Variants of a minibinder against a Vibrionaceae MPN domain-containing protein

The target was an MPN domain-containing protein from Vibrionaceae.

Target sequence: MNAPLDQTTLTPVFSAEEQHLLQQAAAVLKSKLVLFEQPVMNAPSIAQAFCQTQLAACDVEIFGALFLDNQHRVRACEELFRGTLDQAAVYPREVVKRAIATSAAAVILFHNHPSGCAEPSQADRRITRRLHDALALVDVRLLDHFVVSFADVVSFAERGWL

Starting binder sequence: SRADRDADEVARLAMEIARRGGVPRAEVRRIVRRTPPEPSDAEQLARLRDAVRALAESDLTREELARAVVPMLRRLARFPRVRRRLLRALR

Folding the sequences together gives this model.
Amino acid sequence: MNAPLDQTTLTPVFSAEEQHLLQQAAAVLKSKLVLFEQPVMNAPSIAQAFCQTQLAACDVEIFGALFLDNQHRVRACEELFRGTLDQAAVYPREVVKRAIATSAAAVILFHNHPSGCAEPSQADRRITRRLHDALALVDVRLLDHFVVSFADVVSFAERGWL
Amino acid sequence: SRADRDADEVARLAMEIARRGGVPRAEVRRIVRRTPPEPSDAEQLARLRDAVRALAESDLTREELARAVVPMLRRLARFPRVRRRLLRALR
């Protein structure tokens, strides 16, 4: 007895060609973020669009950060972790290390939910609080955390969780 | 108690971070003394412990650690249990 193959169940949301196109678009957006002379928070939709475009087709969880200067301009955009986001001590260490190394004054965190639901989990909220506290130790502001899926973006700041 | 264990660990790690960053004990003492304590929250202290542990476990350079010491001590000294332990260690 074999279950029929259901194309909606087994077919990726994006074809390989579409995934390639999205990666090219994300590279363009990343270059604009780096050259953007205005504070990121004056146009948060650009940062959200980049994060969503970068991660929309990714089938694993990826956790990254935008490292910002005192004027909230992007100094670096880095992927920090792949796979299941657990073990708070591991993640705070890497984020703090990179914030100090880039001389960041502020950070925006981002990660995707491959499931398609951008609603942050309780684990996402706990890790964000831990990162907020760790960054505060070194005078780095956590401005936002974006949880992205191909269809949606959720901002911790808009939810009042920061 | 758990809060006392957390404060013990936080104070020990903070002193190690300051030592690794080459920050003189006299300067550490001055920063701690000038920072007024605040009422403490055990949950906040546990998160603080996790944050200090992350910094201590880092492979940051001496200069990078030195830059972290002042803001770290300003935050830690606000917790009375931690502040007391830091001042005792600095006598």

All structures and binding outcomes described here were computed, not measured.

1. The first variant carried A54->D, in helix 3 of the binder, and was predicted to bind far more strongly than the starting sequence. The alanine had rested against target P92 and R93. The aspartate kept the P92 contact and traded R93 for a salt bridge with target R130, which probably accounted for the gain. This variant became the parent sequence.

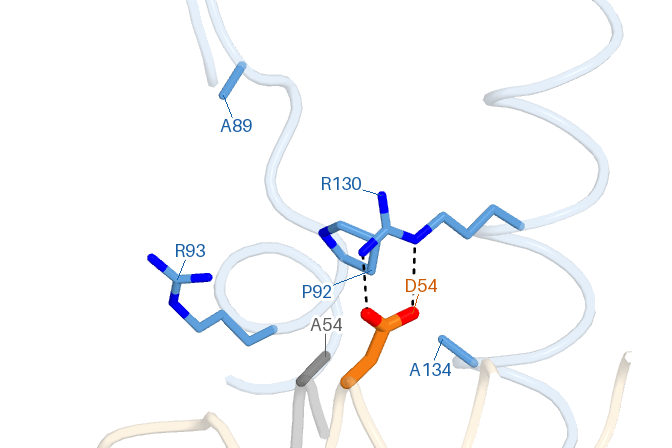
Binder mutation A54->D, with the old side chain in gray, the new one in orange, and target A89, P92, R93, R130 and A134 in blue. In every panel, a dashed line is a polar contact in that particular model; the text follows the consensus of the predictions, so the two can differ.

2. With R47->D, also in helix 3, the binder was expected to associate much less readily than the parent sequence. The arginine had formed a salt bridge with target D133 while lying against target R129, despite their shared charge. The variant could not be placed reliably on the target. Plausibly, an acid facing D133 turned attraction into repulsion. R47 was retained.

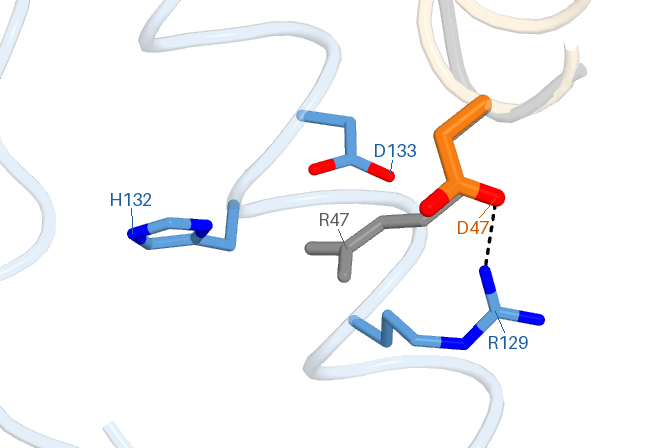
Binder mutation R47->D beside target R129, H132 and D133.

3. The R47->L variant engaged the target far less strongly in the prediction than the parent sequence did, and was set aside. No dependable binding geometry emerged. Leucine offered a nonpolar surface like the stem of arginine, but had no charge to pair with target D133.

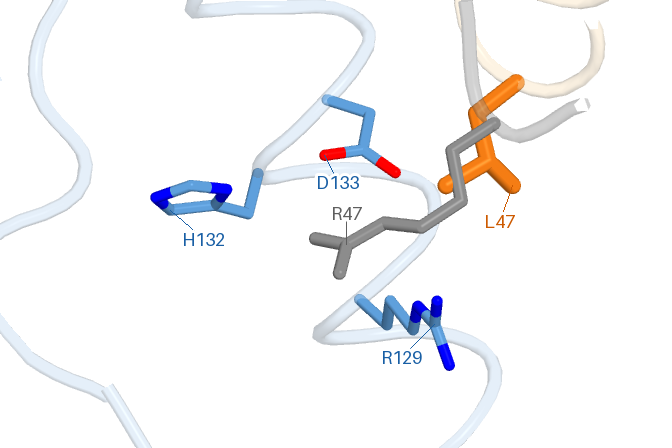
Binder mutation R47->L with target R129, H132 and D133.

4. Variant R47->K showed a large loss in predicted affinity and was not kept. Lysine preserved the positive charge, yet the binder's position on the target became uncertain. Charge alone therefore seemed insufficient, and arginine's longer reach or its broad, hydrogen-bonding guanidinium group may have mattered for meeting target D133.

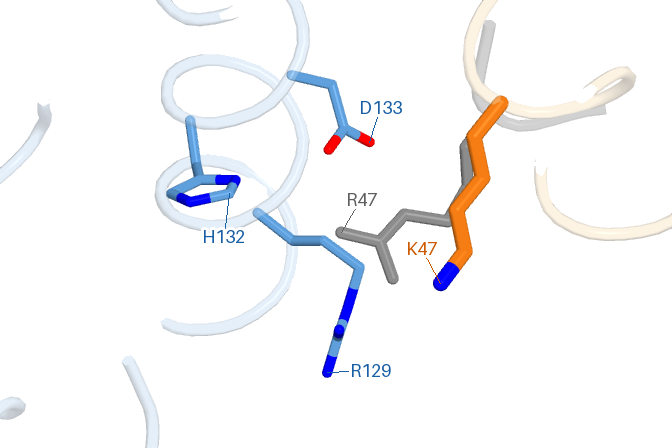
Binder mutation R47->K near target R129, H132 and D133.

5. When R47->V was assessed, the variant was predicted to bind much more weakly than the parent sequence, which stayed in place. The modelled complex was too uncertain for its contacts to be read. Short, branched and uncharged, valine presumably could not replace the salt bridge to target D133.

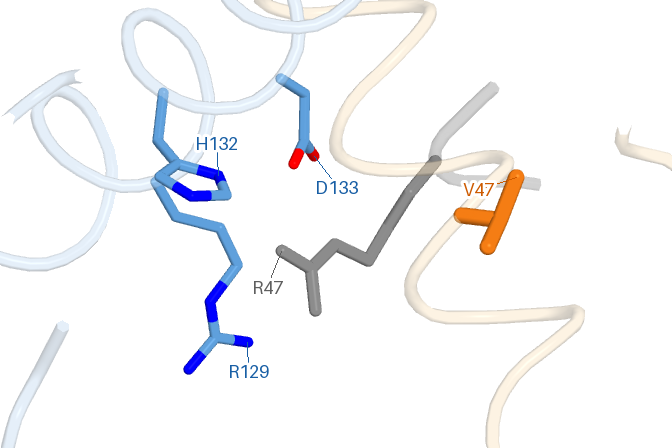
The R47->V variant laid onto the parent sequence's pose, with target R129, H132 and D133.

6. The binder carrying A46->R, in helix 3, was predicted to associate more readily than the parent sequence. Neither alanine nor arginine made a persistent contact with the target here, so the contacts did not explain the improvement. The mutation was carried forward alongside A54->D.

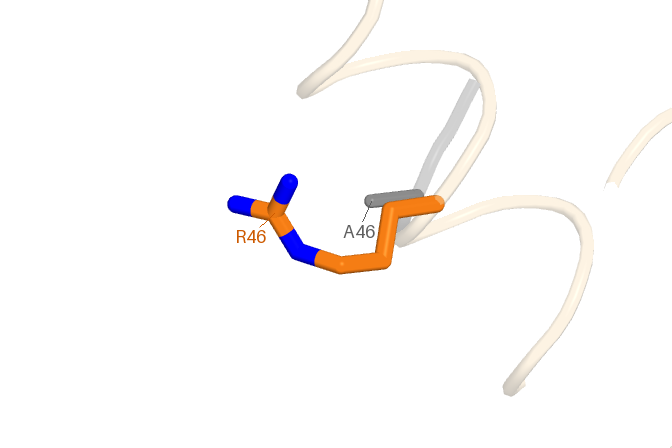
Binder mutation A46->R, with no target residue close enough to be drawn.

7. The D54->M variant, as modelled, engaged the target less strongly than the parent sequence did. Methionine kept the contact with target P92 and also reached R93 and A134, but gave up the salt bridge to target R130. As with the original alanine, nonpolar contact appeared to be worth less here than the charge pair. D54 stayed.

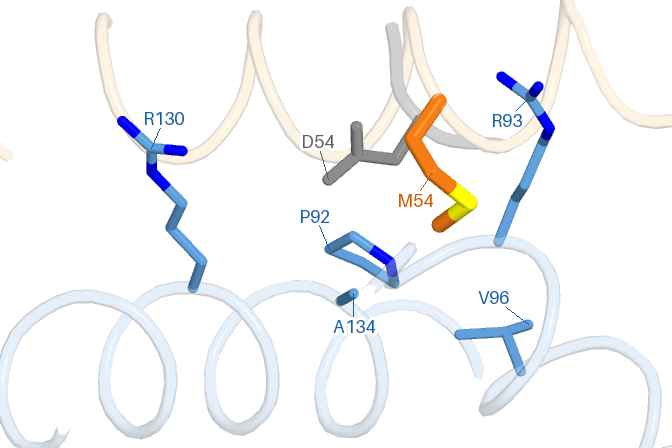
Binder mutation D54->M among target P92, R93, V96, R130 and A134.

8. Variant L55->K, in helix 3, gave a steep drop in computed affinity and was discarded. The leucine had nestled against target L137, whereas the lysine variant had no convincing bound arrangement. The likely cost was that of pushing a charge into a hydrophobic contact.

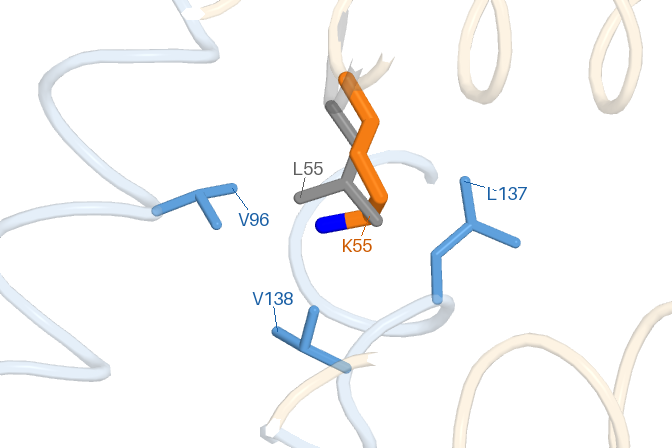
Binder mutation L55->K with target V96, L137 and V138.

9. Binding was next assessed for R47->Q, and was predicted to be far weaker than for the parent sequence. Where arginine had lain along target R129 and paired with D133, glutamine only grazed D133. A neutral hydrogen-bonding group was apparently a poor substitute for the salt bridge, and the parent sequence was unchanged.

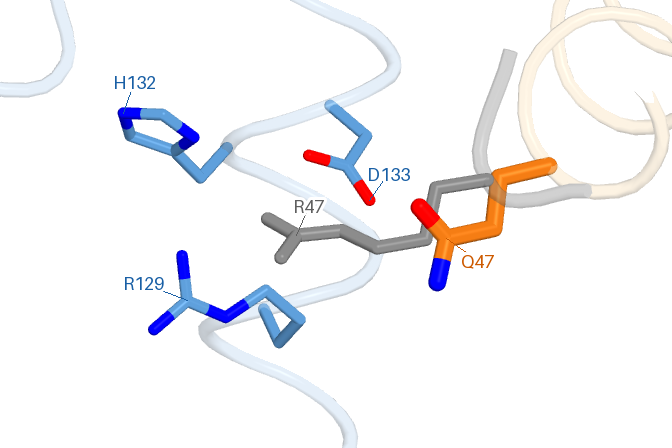
Binder mutation R47->Q beside target R129, H132 and D133.

10. With R47->K, now in a background containing A46->R, the binder was expected to associate far less readily than the parent sequence. This time the lysine could be seen touching target D133, but it formed no salt bridge and no longer met target R129. Binder A51 also lost its contact with D133. This supported the inference that arginine's geometry mattered as well as its charge, and R47 remained.

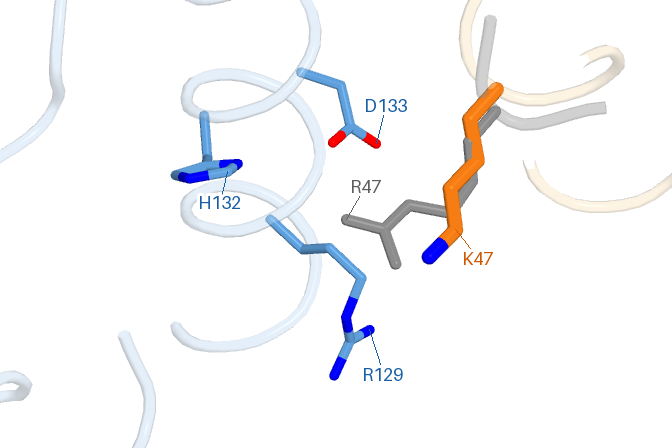
Binder mutation R47->K, shown with target R129, H132 and D133.

11. The S58->A variant, altered at the end of helix 3, was predicted to engage the target more strongly than the parent sequence did. Serine had only brushed target R93, whereas alanine settled against it, and binder E57 gained both packing and a salt bridge with the same arginine. Binder D59 exchanged its salt bridge with target K97 for a backbone hydrogen bond and no longer sat near the like charge of target E94. Binder M72 lost its packing against target L137. Alanine's preference for helices may have helped seat this segment, though the effects of these shifts could not be separated. The mutation joined the parent sequence.

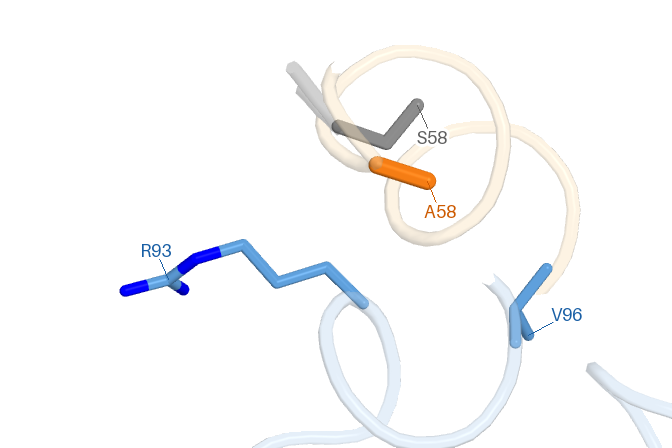
Binder mutation S58->A next to target R93 and V96.

12. Variant A51->W, in helix 3, brought a large loss in predicted affinity and was dropped. The alanine had fitted against target D133 and L137, and with tryptophan no trustworthy complex was obtained. The bulky indole probably had no room where the two proteins approached so closely.

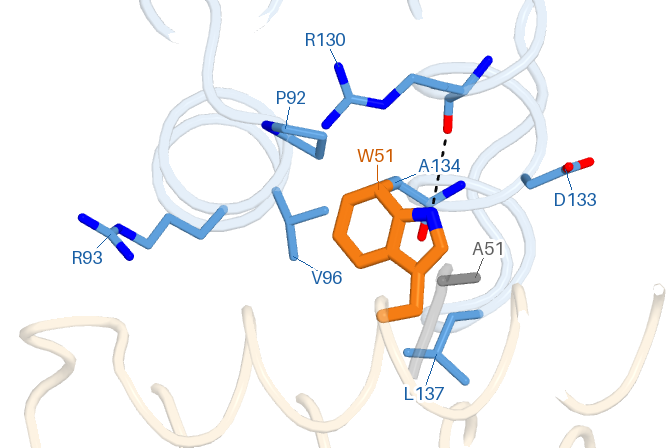
Binder mutation A51->W amid target P92, R93, V96, R130, D133, A134 and L137.

13. When A11->V, in helix 1, was assessed, the variant was predicted to bind about as strongly as the parent sequence. Neither residue touched the target consistently, in keeping with a modest change away from the interface. The mutation was not adopted.

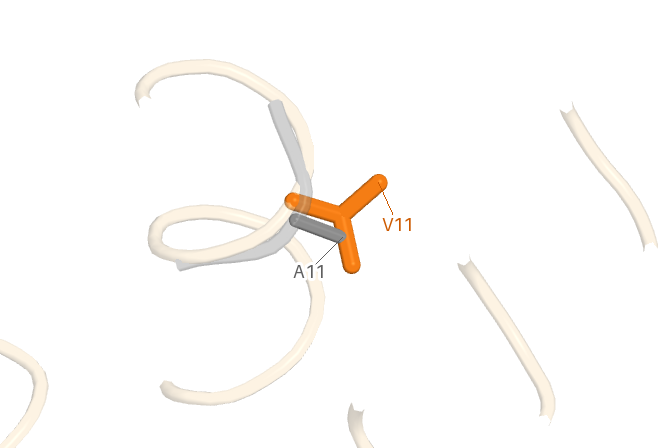
Binder mutation A11->V, with no target residue near enough to be shown.

14. The binder with L60->D, in the loop between helices 3 and 4, was predicted to associate less readily than the parent sequence. Like leucine, aspartate touched target K97 and I100, but its neighbours rearranged. Binder D59 swapped its backbone hydrogen bond to K97 for packing and a salt bridge, binder E64 shifted from target I100 to A101, and binder R75 lost its salt bridge with target D139. A carboxylate was probably a poorer partner for I100 and the nonpolar stem of K97. L60 was kept.

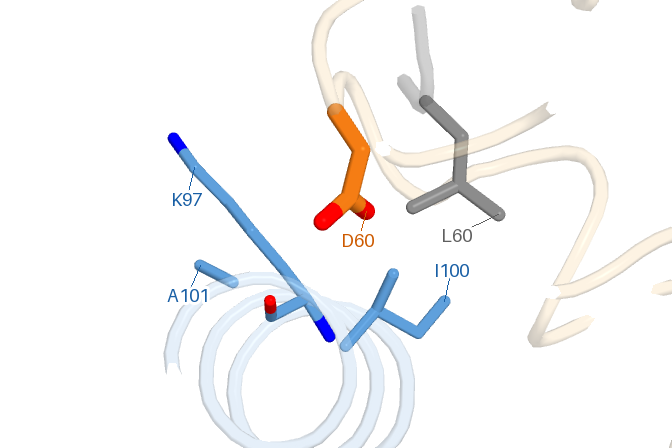
Binder mutation L60->D with target K97, I100 and A101.

15. The E64->L variant, altered in helix 4, engaged the target about as strongly in the prediction as the parent sequence did. Leucine gave up glutamate's salt bridge with target K97, kept the contact with I100 and added A101. Elsewhere, binder R67 gained a hydrogen bond to target S103 and binder M72 leaned on target L137 again, while binder R75 lost its salt bridge to target D139. The gains and losses seemed to cancel, and E64 was retained.

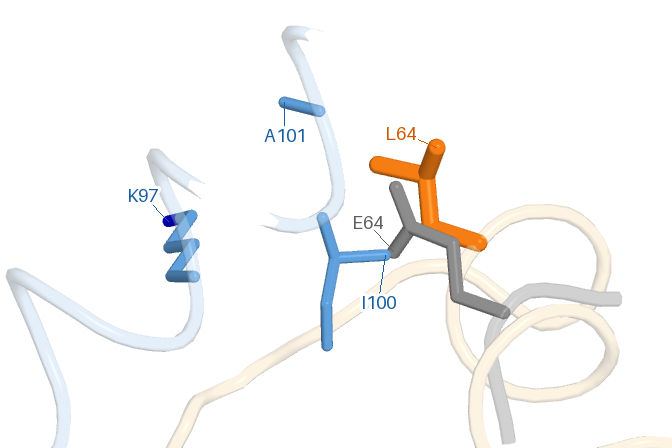
Binder mutation E64->L near target K97, I100 and A101.

The best design overall was variant 11, which combined A46->R, A54->D and S58->A. It was predicted to bind far more strongly than the starting sequence, and its interface was modelled with confidence.

Final binder sequence: SRADRDADEVARLAMEIARRGGVPRAEVRRIVRRTPPEPSDAEQLRRLRDAVRDLAEADLTREELARAVVPMLRRLARFPRVRRRLLRALR

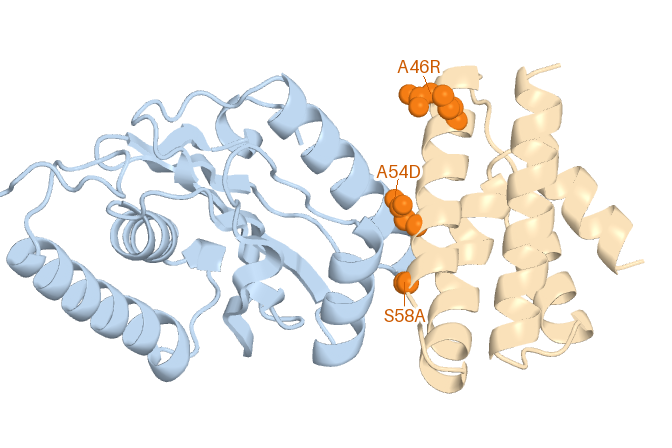
The whole final complex, with the target in pale blue, the binder in pale orange, and the side chains introduced by A46->R, A54->D and S58->A as orange spheres.

The predictions favored a binder whose helices 3 and 4 covered the hydrophobic patch at target L137 and V138, with salt bridges around it. On helix 3, they called for arginine at 47 to pair with target D133, a small residue at 51, aspartate at 54 to pair with target R130, and a hydrophobic residue at 55. Alanine at 58 suited target R93, and leucine at loop position 60 suited target K97 and I100. Arginine at 46 also helped, for reasons the contacts did not reveal.

Binder V52, P71, M72 and R75 lined the target stretch from A136 to D139, and binder E57 paired with target R93, but none of these was mutated, so their preferences remained untested. Binder position 64 accepted glutamate or leucine, and position 11 alanine or valine. The predictions argued most strongly against replacing binder R47, even with lysine, adding bulk at 51 or putting a charge at 55, and less strongly against methionine at 54 or an acid at 60.